A minibinder against the regulatory protein BaeR

The target was the transcriptional regulatory protein BaeR from Chloroflexota, possibly a single domain of it, and the binder was a miniprotein of 94 residues. Every structure and every effect on binding described here came from computation, not from experiment.

Target sequence: MAIILYVEDHPPAQLLMGAVVAEMTIHTLITAGNGEQARQAALQHRPALYIVDLDLPDTDGVSLIRQLKQIHSASAVLVSAYAESVDVERLSGIVDAYLAKPLDPTDVAQIIEHTLTGSN

Starting binder sequence: NALEARFPAFLPRALMLLMDLVAAGASEEETAERVDAFVEENAEPEWGELADIAYEGLMEQLEALMERRRSGREPRWVLAPGKGLTPARYQRRQ

The site on the target included a helical face bearing Pro11, Pro12, Leu15, Leu16 and Ala19, with His10 in the loop just before it. Beside this lay a strand containing Tyr98 and a loop running from Pro102 to Asp104. The starting binder set its first and third helices against the helical face and the Pro102 loop, while its own short strand paired with the target's through backbone hydrogen bonds between binder Val78 and target Tyr98. Each variant was made from the working design, the best sequence up to that point, and compared with it.

For binding to the target, E60Y was predicted to be detrimental. Glu60, in the binder's third helix, had rested against the target's His10 and formed a hydrogen bond with it. A carboxylate is a natural partner for an imidazole, and the bulky, uncharged tyrosine may have been a poor substitute. The variant could not be placed reliably on the target, however, so its contacts remained unknown.

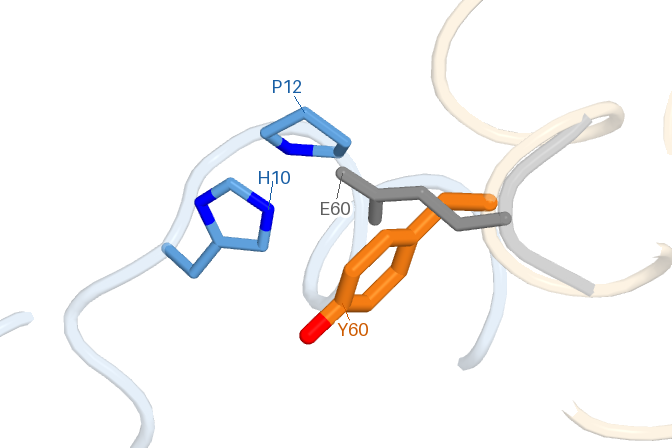
E60Y, overlaid on the earlier pose, near target His10 and Pro12, with the old side chain gray, the new one orange and target residues blue. Here and below, any dashes link polar atoms that lie close in one sampled model; the text counts only contacts that most of the models share.

Versus the working design, E60K was expected to bind worse. Lysine kept no lasting contact with the target, and its charged amine cannot accept a hydrogen bond as glutamate does. Both substitutions removed the carboxylate, which suggested that its pairing with the target's His10 mattered. Glu60 was retained.

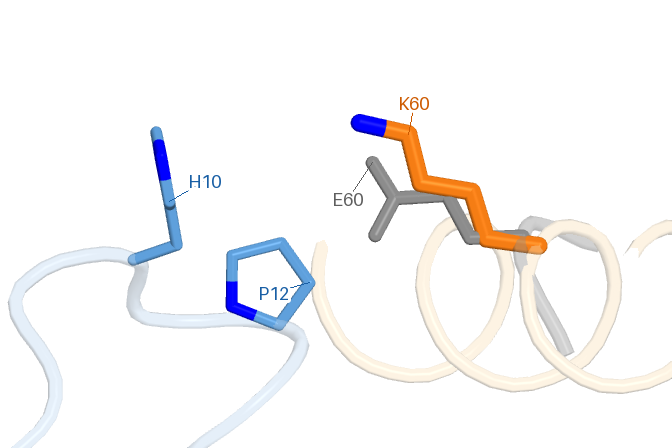
E60K near target His10 and Pro12.

The sequence containing A80E bound the target with about the same tightness in the model. Ala80, just past the binder's strand, had touched the target's Asp96 and shared a backbone hydrogen bond with it. Glutamate held neither contact, but the binder shifted and its Trp77 reached the target's Ala83. This edge of the interface seemed able to rearrange at little cost. Like every neutral mutation, A80E was not carried forward.

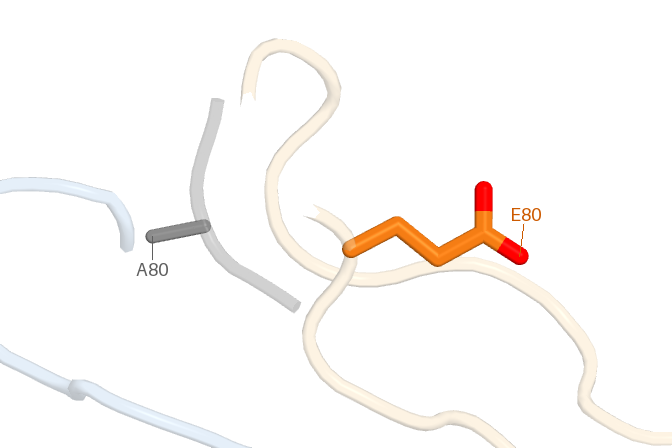
A80E, with the old binder overlaid on the new pose and no target residue near enough to draw.

The computed consequence of Y90E was preserved binding. Position 90, in the binder's fourth helix, had no stable contact with the target as either tyrosine or glutamate, which probably explained why so large a chemical change mattered so little.

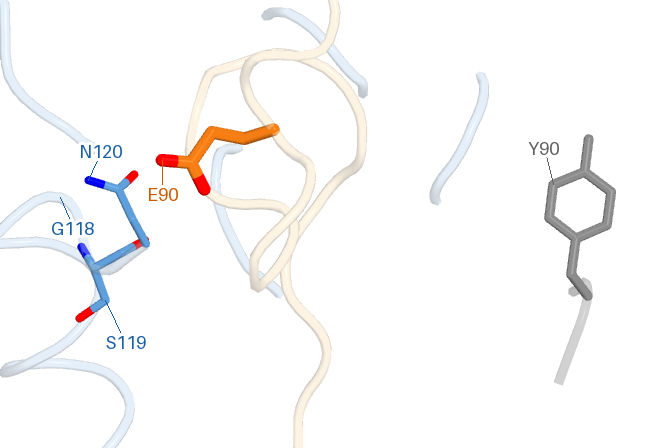
Y90E, shown in the new pose with target Gly118, Ser119 and Asn120.

P8N + M19Q was predicted to be highly beneficial for binding. Both positions lay in the binder's first helix. Pro8 had made no persistent contact, whereas Asn8 lay against the target's Ala19 and Ala22. Met19 had only grazed the target's Pro105, whereas Gln19 formed a hydrogen bond to the backbone of the target's Leu103. Along the same helix, binder Pro12 gained contact with target Val20, and binder Met16 with target Met24.

Removing a proline may have let the helix settle closer to the target, and the glutamine amide offered a hydrogen bond donor that methionine lacks. Neither mutation was tried alone, so the gain belonged to the pair. This variant became the working design.

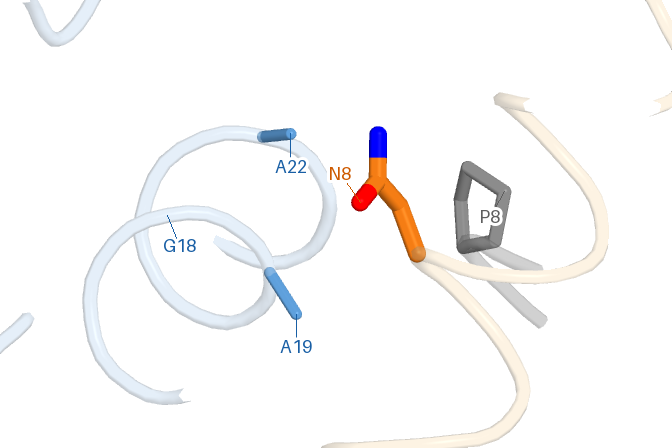
P8N, shown in the new pose with target Gly18, Ala19 and Ala22.

Against the new working design, P87Y was predicted to bind about equally well. Neither residue at this loop position of the binder engaged the target. A salt bridge between binder Arg73 and target Glu84 disappeared, apparently without penalty.

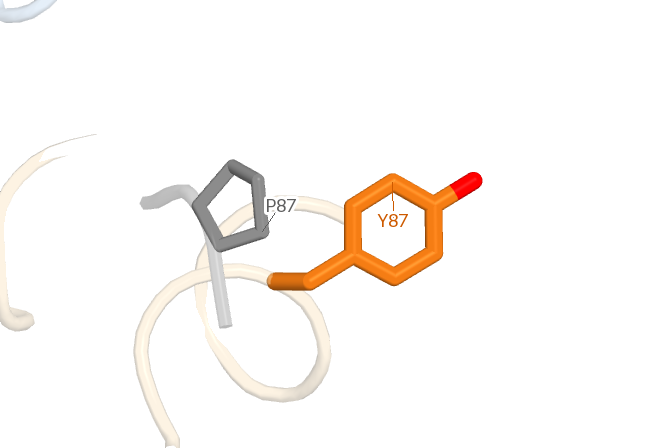
P87Y, with no target residue near enough to draw.

The sequence containing L65Q bound with essentially unchanged tightness in the calculation. In the binder's third helix, Gln65 kept the leucine's contact with the target's Pro102 and added a hydrogen bond to its Asp104. Binder Arg68 and Arg76 formed salt bridges with the same aspartate, and Arg68 also bonded to the backbone of target Pro102. Meanwhile, binder Gln19 lost its hydrogen bond to target Leu103, and binder Gln61 left target Leu16. Gains and losses may have cancelled, particularly since exposed polar groups give up bonds to water when they pair.

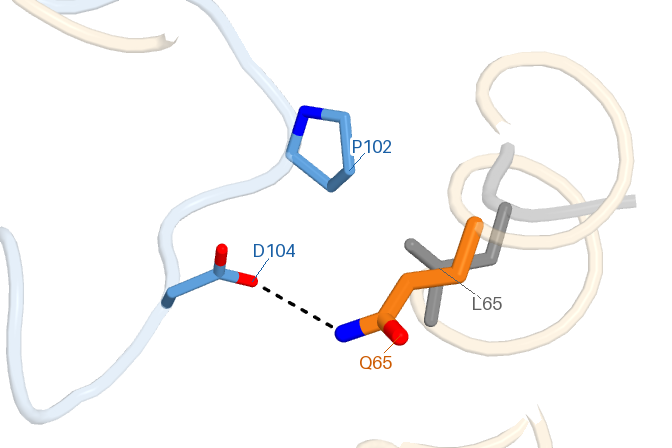
L65Q beside target Pro102 and Asp104.

R13K had the predicted consequence of preserving binding. The exchange kept a positive charge in the binder's first helix, and neither side chain held on to the target. A hydrogen bond appeared elsewhere, between binder Trp77 and target Asp107, but brought no evident benefit.

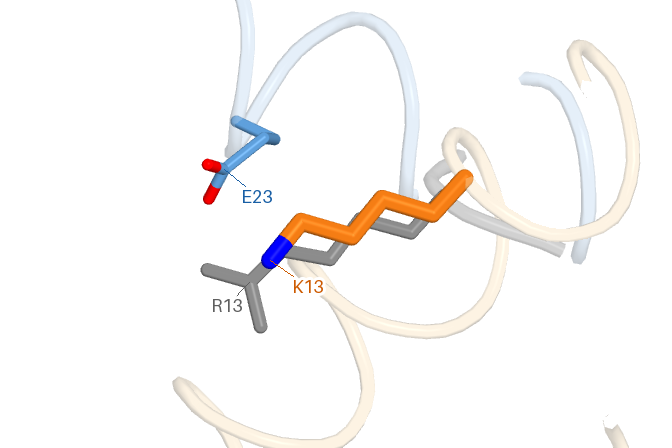
R13K near target Glu23.

For binding to the target, I53D was computed to be detrimental. Ile53, in the binder's third helix, had packed against the target's Pro12 and Leu15, and aspartate only brushed them. A short, charged side chain covers such a nonpolar surface poorly and is costly to withdraw from water, which was the likely reason. The salt bridge from binder Arg73 to target Glu84 was also lost, but that had happened harmlessly with P87Y. Ile53 stayed.

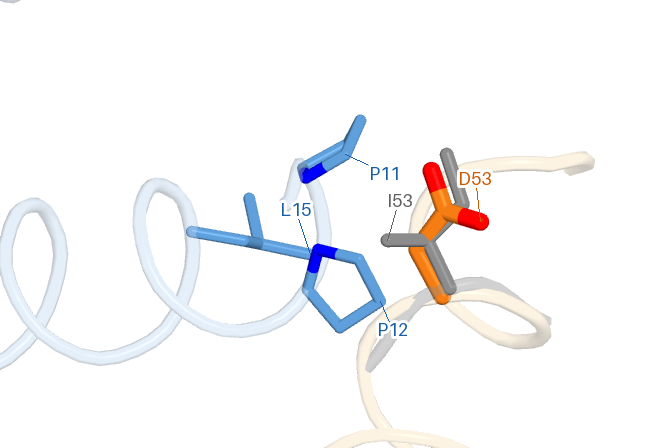
I53D beside target Pro11, Pro12 and Leu15.

Versus the working design, Q61H was predicted to bind better. Gln61, in the binder's third helix, had touched the target's Leu16 and Pro102 and formed a hydrogen bond to the backbone of its Leu103. His61 gave up that bond and lay against Pro102 and Leu103, while binder Gln19 moved its own hydrogen bond from the Leu103 backbone to the target's Asp104. The flat imidazole may have fitted this loop better than a flexible amide, although its effect could not be separated from the movement of Gln19. The mutation entered the working design.

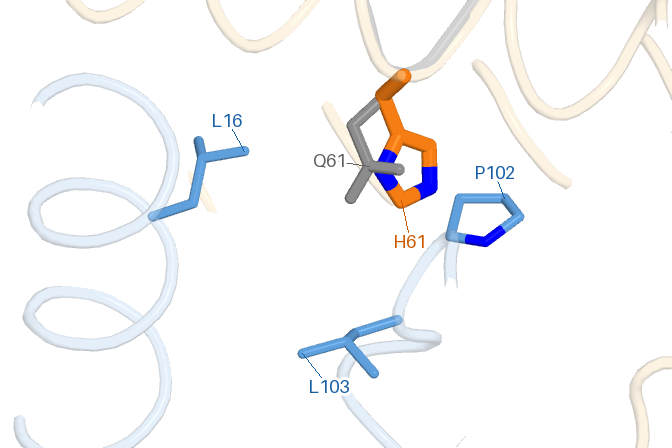
Q61H among target Leu16, Pro102 and Leu103.

The sequence containing A80P was expected to bind about as tightly as before. In this working design, binder Ala80 had no consistent contact, and proline came to rest on the target's Asp96. The neighbouring binder residue Leu79 exchanged target His114 for target Ala97. As with A80E, contacts around the end of the strand seemed to be interchangeable.

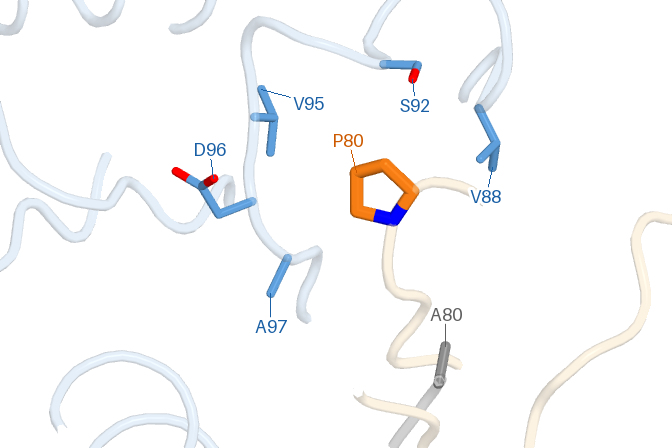
A80P, shown in the new pose with target Val88, Ser92 and Val95 to Ala97.

The modelled consequence of P87Y, now made alongside His61, was again preserved binding. This time the tyrosine reached the target's Val88, which proline had not, and binder Leu79 gained contact with target Ile111. These peripheral contacts evidently added little.

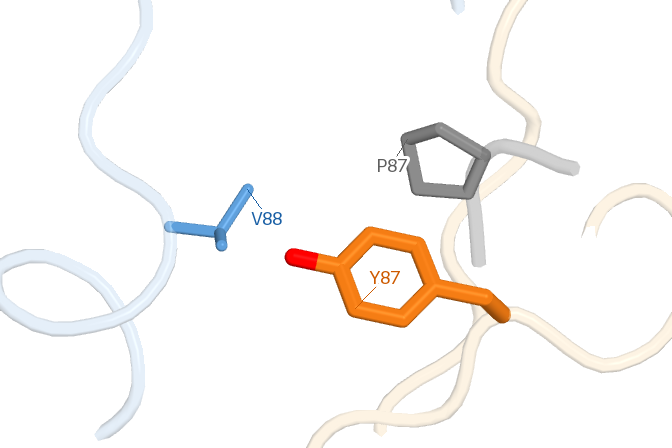
P87Y, shown in the new pose with target Val88.

F7W was predicted to be severely detrimental to binding. Phe7, in the binder's first helix, packed against the target's Leu15, and tryptophan did so too. The only loss noted was the contact between the adjacent binder residue Asn8 and the target's Ala19. The larger indole may have pushed the helix away from its seat, but the contacts alone did not explain so large an effect. Phe7 was kept.

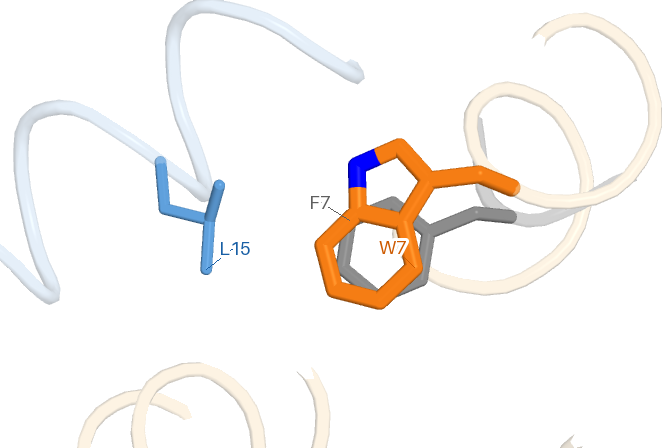
F7W beside target Leu15.

Compared with the working design, P12F bound better in the model. The binder's Pro12, in its first helix, had touched the target's Ala19, Val20 and Glu23. Phenylalanine kept these contacts and extended to the target's Met24. Binder Ile53 gained target Pro11, and binder Gln19 shifted its packing from target Asp104 to Pro105, while binder Leu15 and Met16 lost contact with target Leu16 and Met24, respectively. The gain could have come from the longer reach, or from removing a proline, which cannot donate a helical backbone hydrogen bond. Phe12 was carried forward.

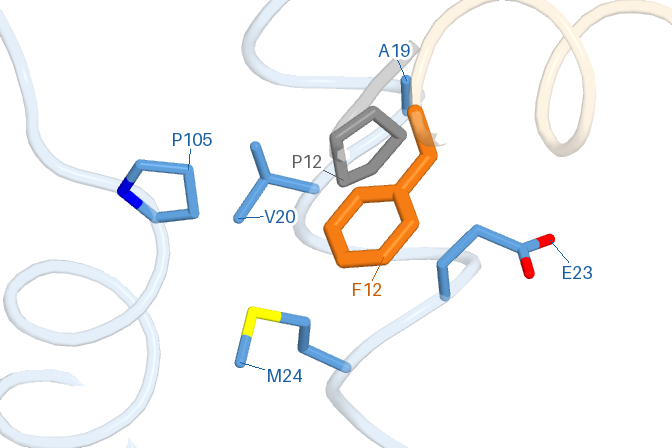
P12F with target Ala19, Val20, Glu23, Met24 and Pro105.

The sequence containing L79F + R89K bound with much the same predicted tightness. On the binder's strand, Leu79 had touched the target's His114, and Phe79 touched its Ala97 instead. Position 89, in the binder's fourth helix, stayed out of the interface. Binder Arg76 lost its salt bridges to target Asp104 and Asp107, which suggested that they were dispensable.

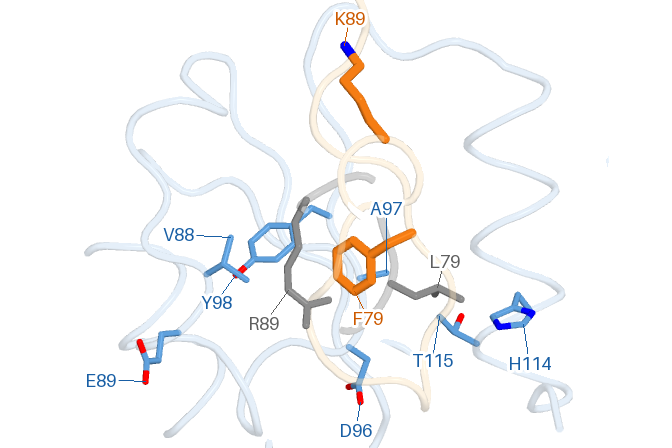
L79F + R89K near target Val88, Glu89, Asp96 to Tyr98, His114 and Thr115.

Y90M was computed to leave binding intact. Methionine, like tyrosine and glutamate before it, found no lasting partner on the target, consistent with this binder position lying outside the interface.

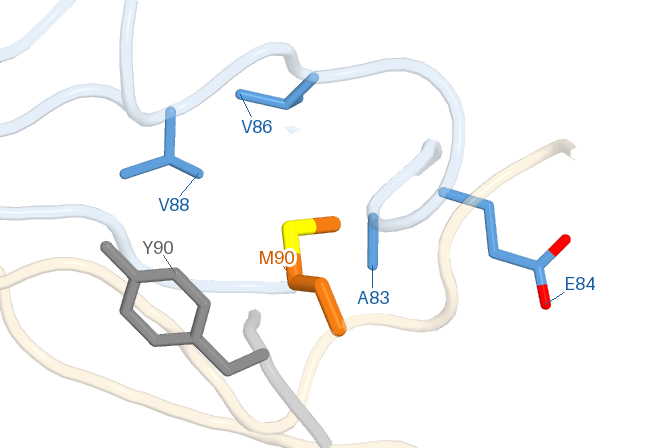
Y90M, shown in the new pose with target Ala83, Glu84, Val86 and Val88.

For binding to the target, P75I was predicted to be neutral. Pro75, in the loop before the binder's strand, had skimmed the target's Ala100, and isoleucine skimmed both Ala100 and Ala83. The pose moved, and binder Arg76 lost its salt bridge to target Asp104. Such glancing contact probably gave a hydrophobic side chain too little surface to bury.

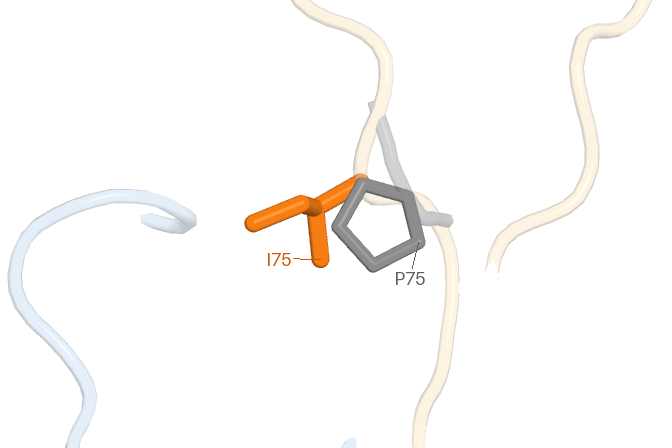
P75I, with no target residue near enough to draw.

Versus the working design, F12N was expected to bind about equally well. Asparagine in the binder's first helix lost the target's Val20 but still touched its Ala19, Glu23 and Met24. The earlier gain from P12F therefore seemed not to require an aromatic ring. Unlike proline, both phenylalanine and asparagine reached Met24 and supplied a backbone NH, and either feature might have accounted for it. Phe12 remained.

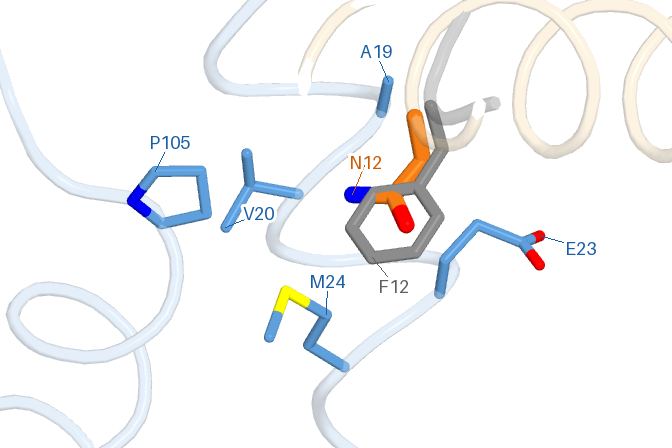
F12N with target Ala19, Val20, Glu23, Met24 and Pro105.

The sequence containing G84T + R92L bound the target with roughly unchanged tightness in the prediction. Neither position, one in a binder loop and the other in its fourth helix, made a sustained contact before or after. The pose shifted, and binder Arg76 again lost its salt bridges to target Asp104 and Asp107 at no apparent cost.

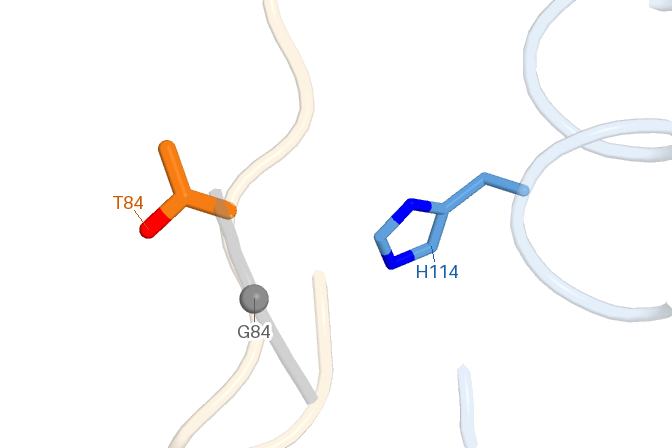
G84T near target His114.

The best design overall carried P8N + P12F + M19Q + Q61H. It was predicted to bind far better than the starting design, and its interface was modelled with confidence.

Final binder sequence: NALEARFNAFLFRALMLLQDLVAAGASEEETAERVDAFVEENAEPEWGELADIAYEGLMEHLEALMERRRSGREPRWVLAPGKGLTPARYQRRQ

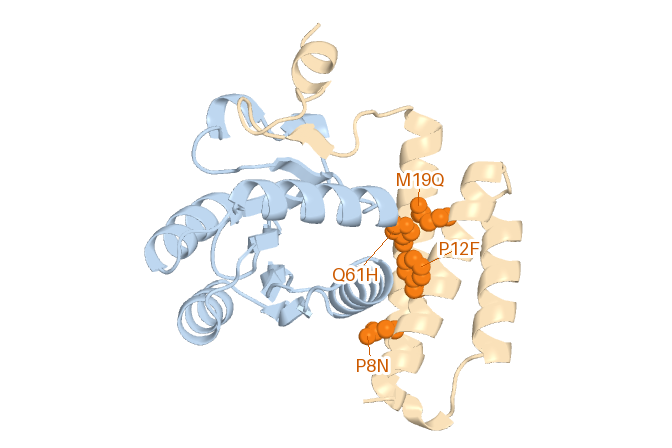
The final complex, with the target pale blue, the binder pale orange and the side chains changed from the start as orange spheres.

Taken together, the predictions favored a binder whose first and third helices fitted closely over the target's nonpolar helical face and its Pro102 loop. Around the target's Leu15 and Pro12, they favored phenylalanine at binder position 7 and a hydrophobic residue such as isoleucine at 53, while the target's His10 called for glutamate at 60. Histidine was preferred to glutamine at binder position 61, against target Pro102. Asn8 and Gln19 were favored as a pair, the former on target Ala19 and Ala22 and the latter bonded to target Asp104 in the final model. Binder position 12 was served by phenylalanine or asparagine reaching target Met24.

The predictions argued against tryptophan at binder position 7, aspartate at 53, tyrosine or lysine at 60, and keeping proline at 12. The binder's strand paired with the target's Tyr98 in both the starting and final models, but the mutations tried in and around that strand and in the fourth helix made little difference to predicted binding, and neither did gaining or losing the salt bridges made by the binder's loop arginines.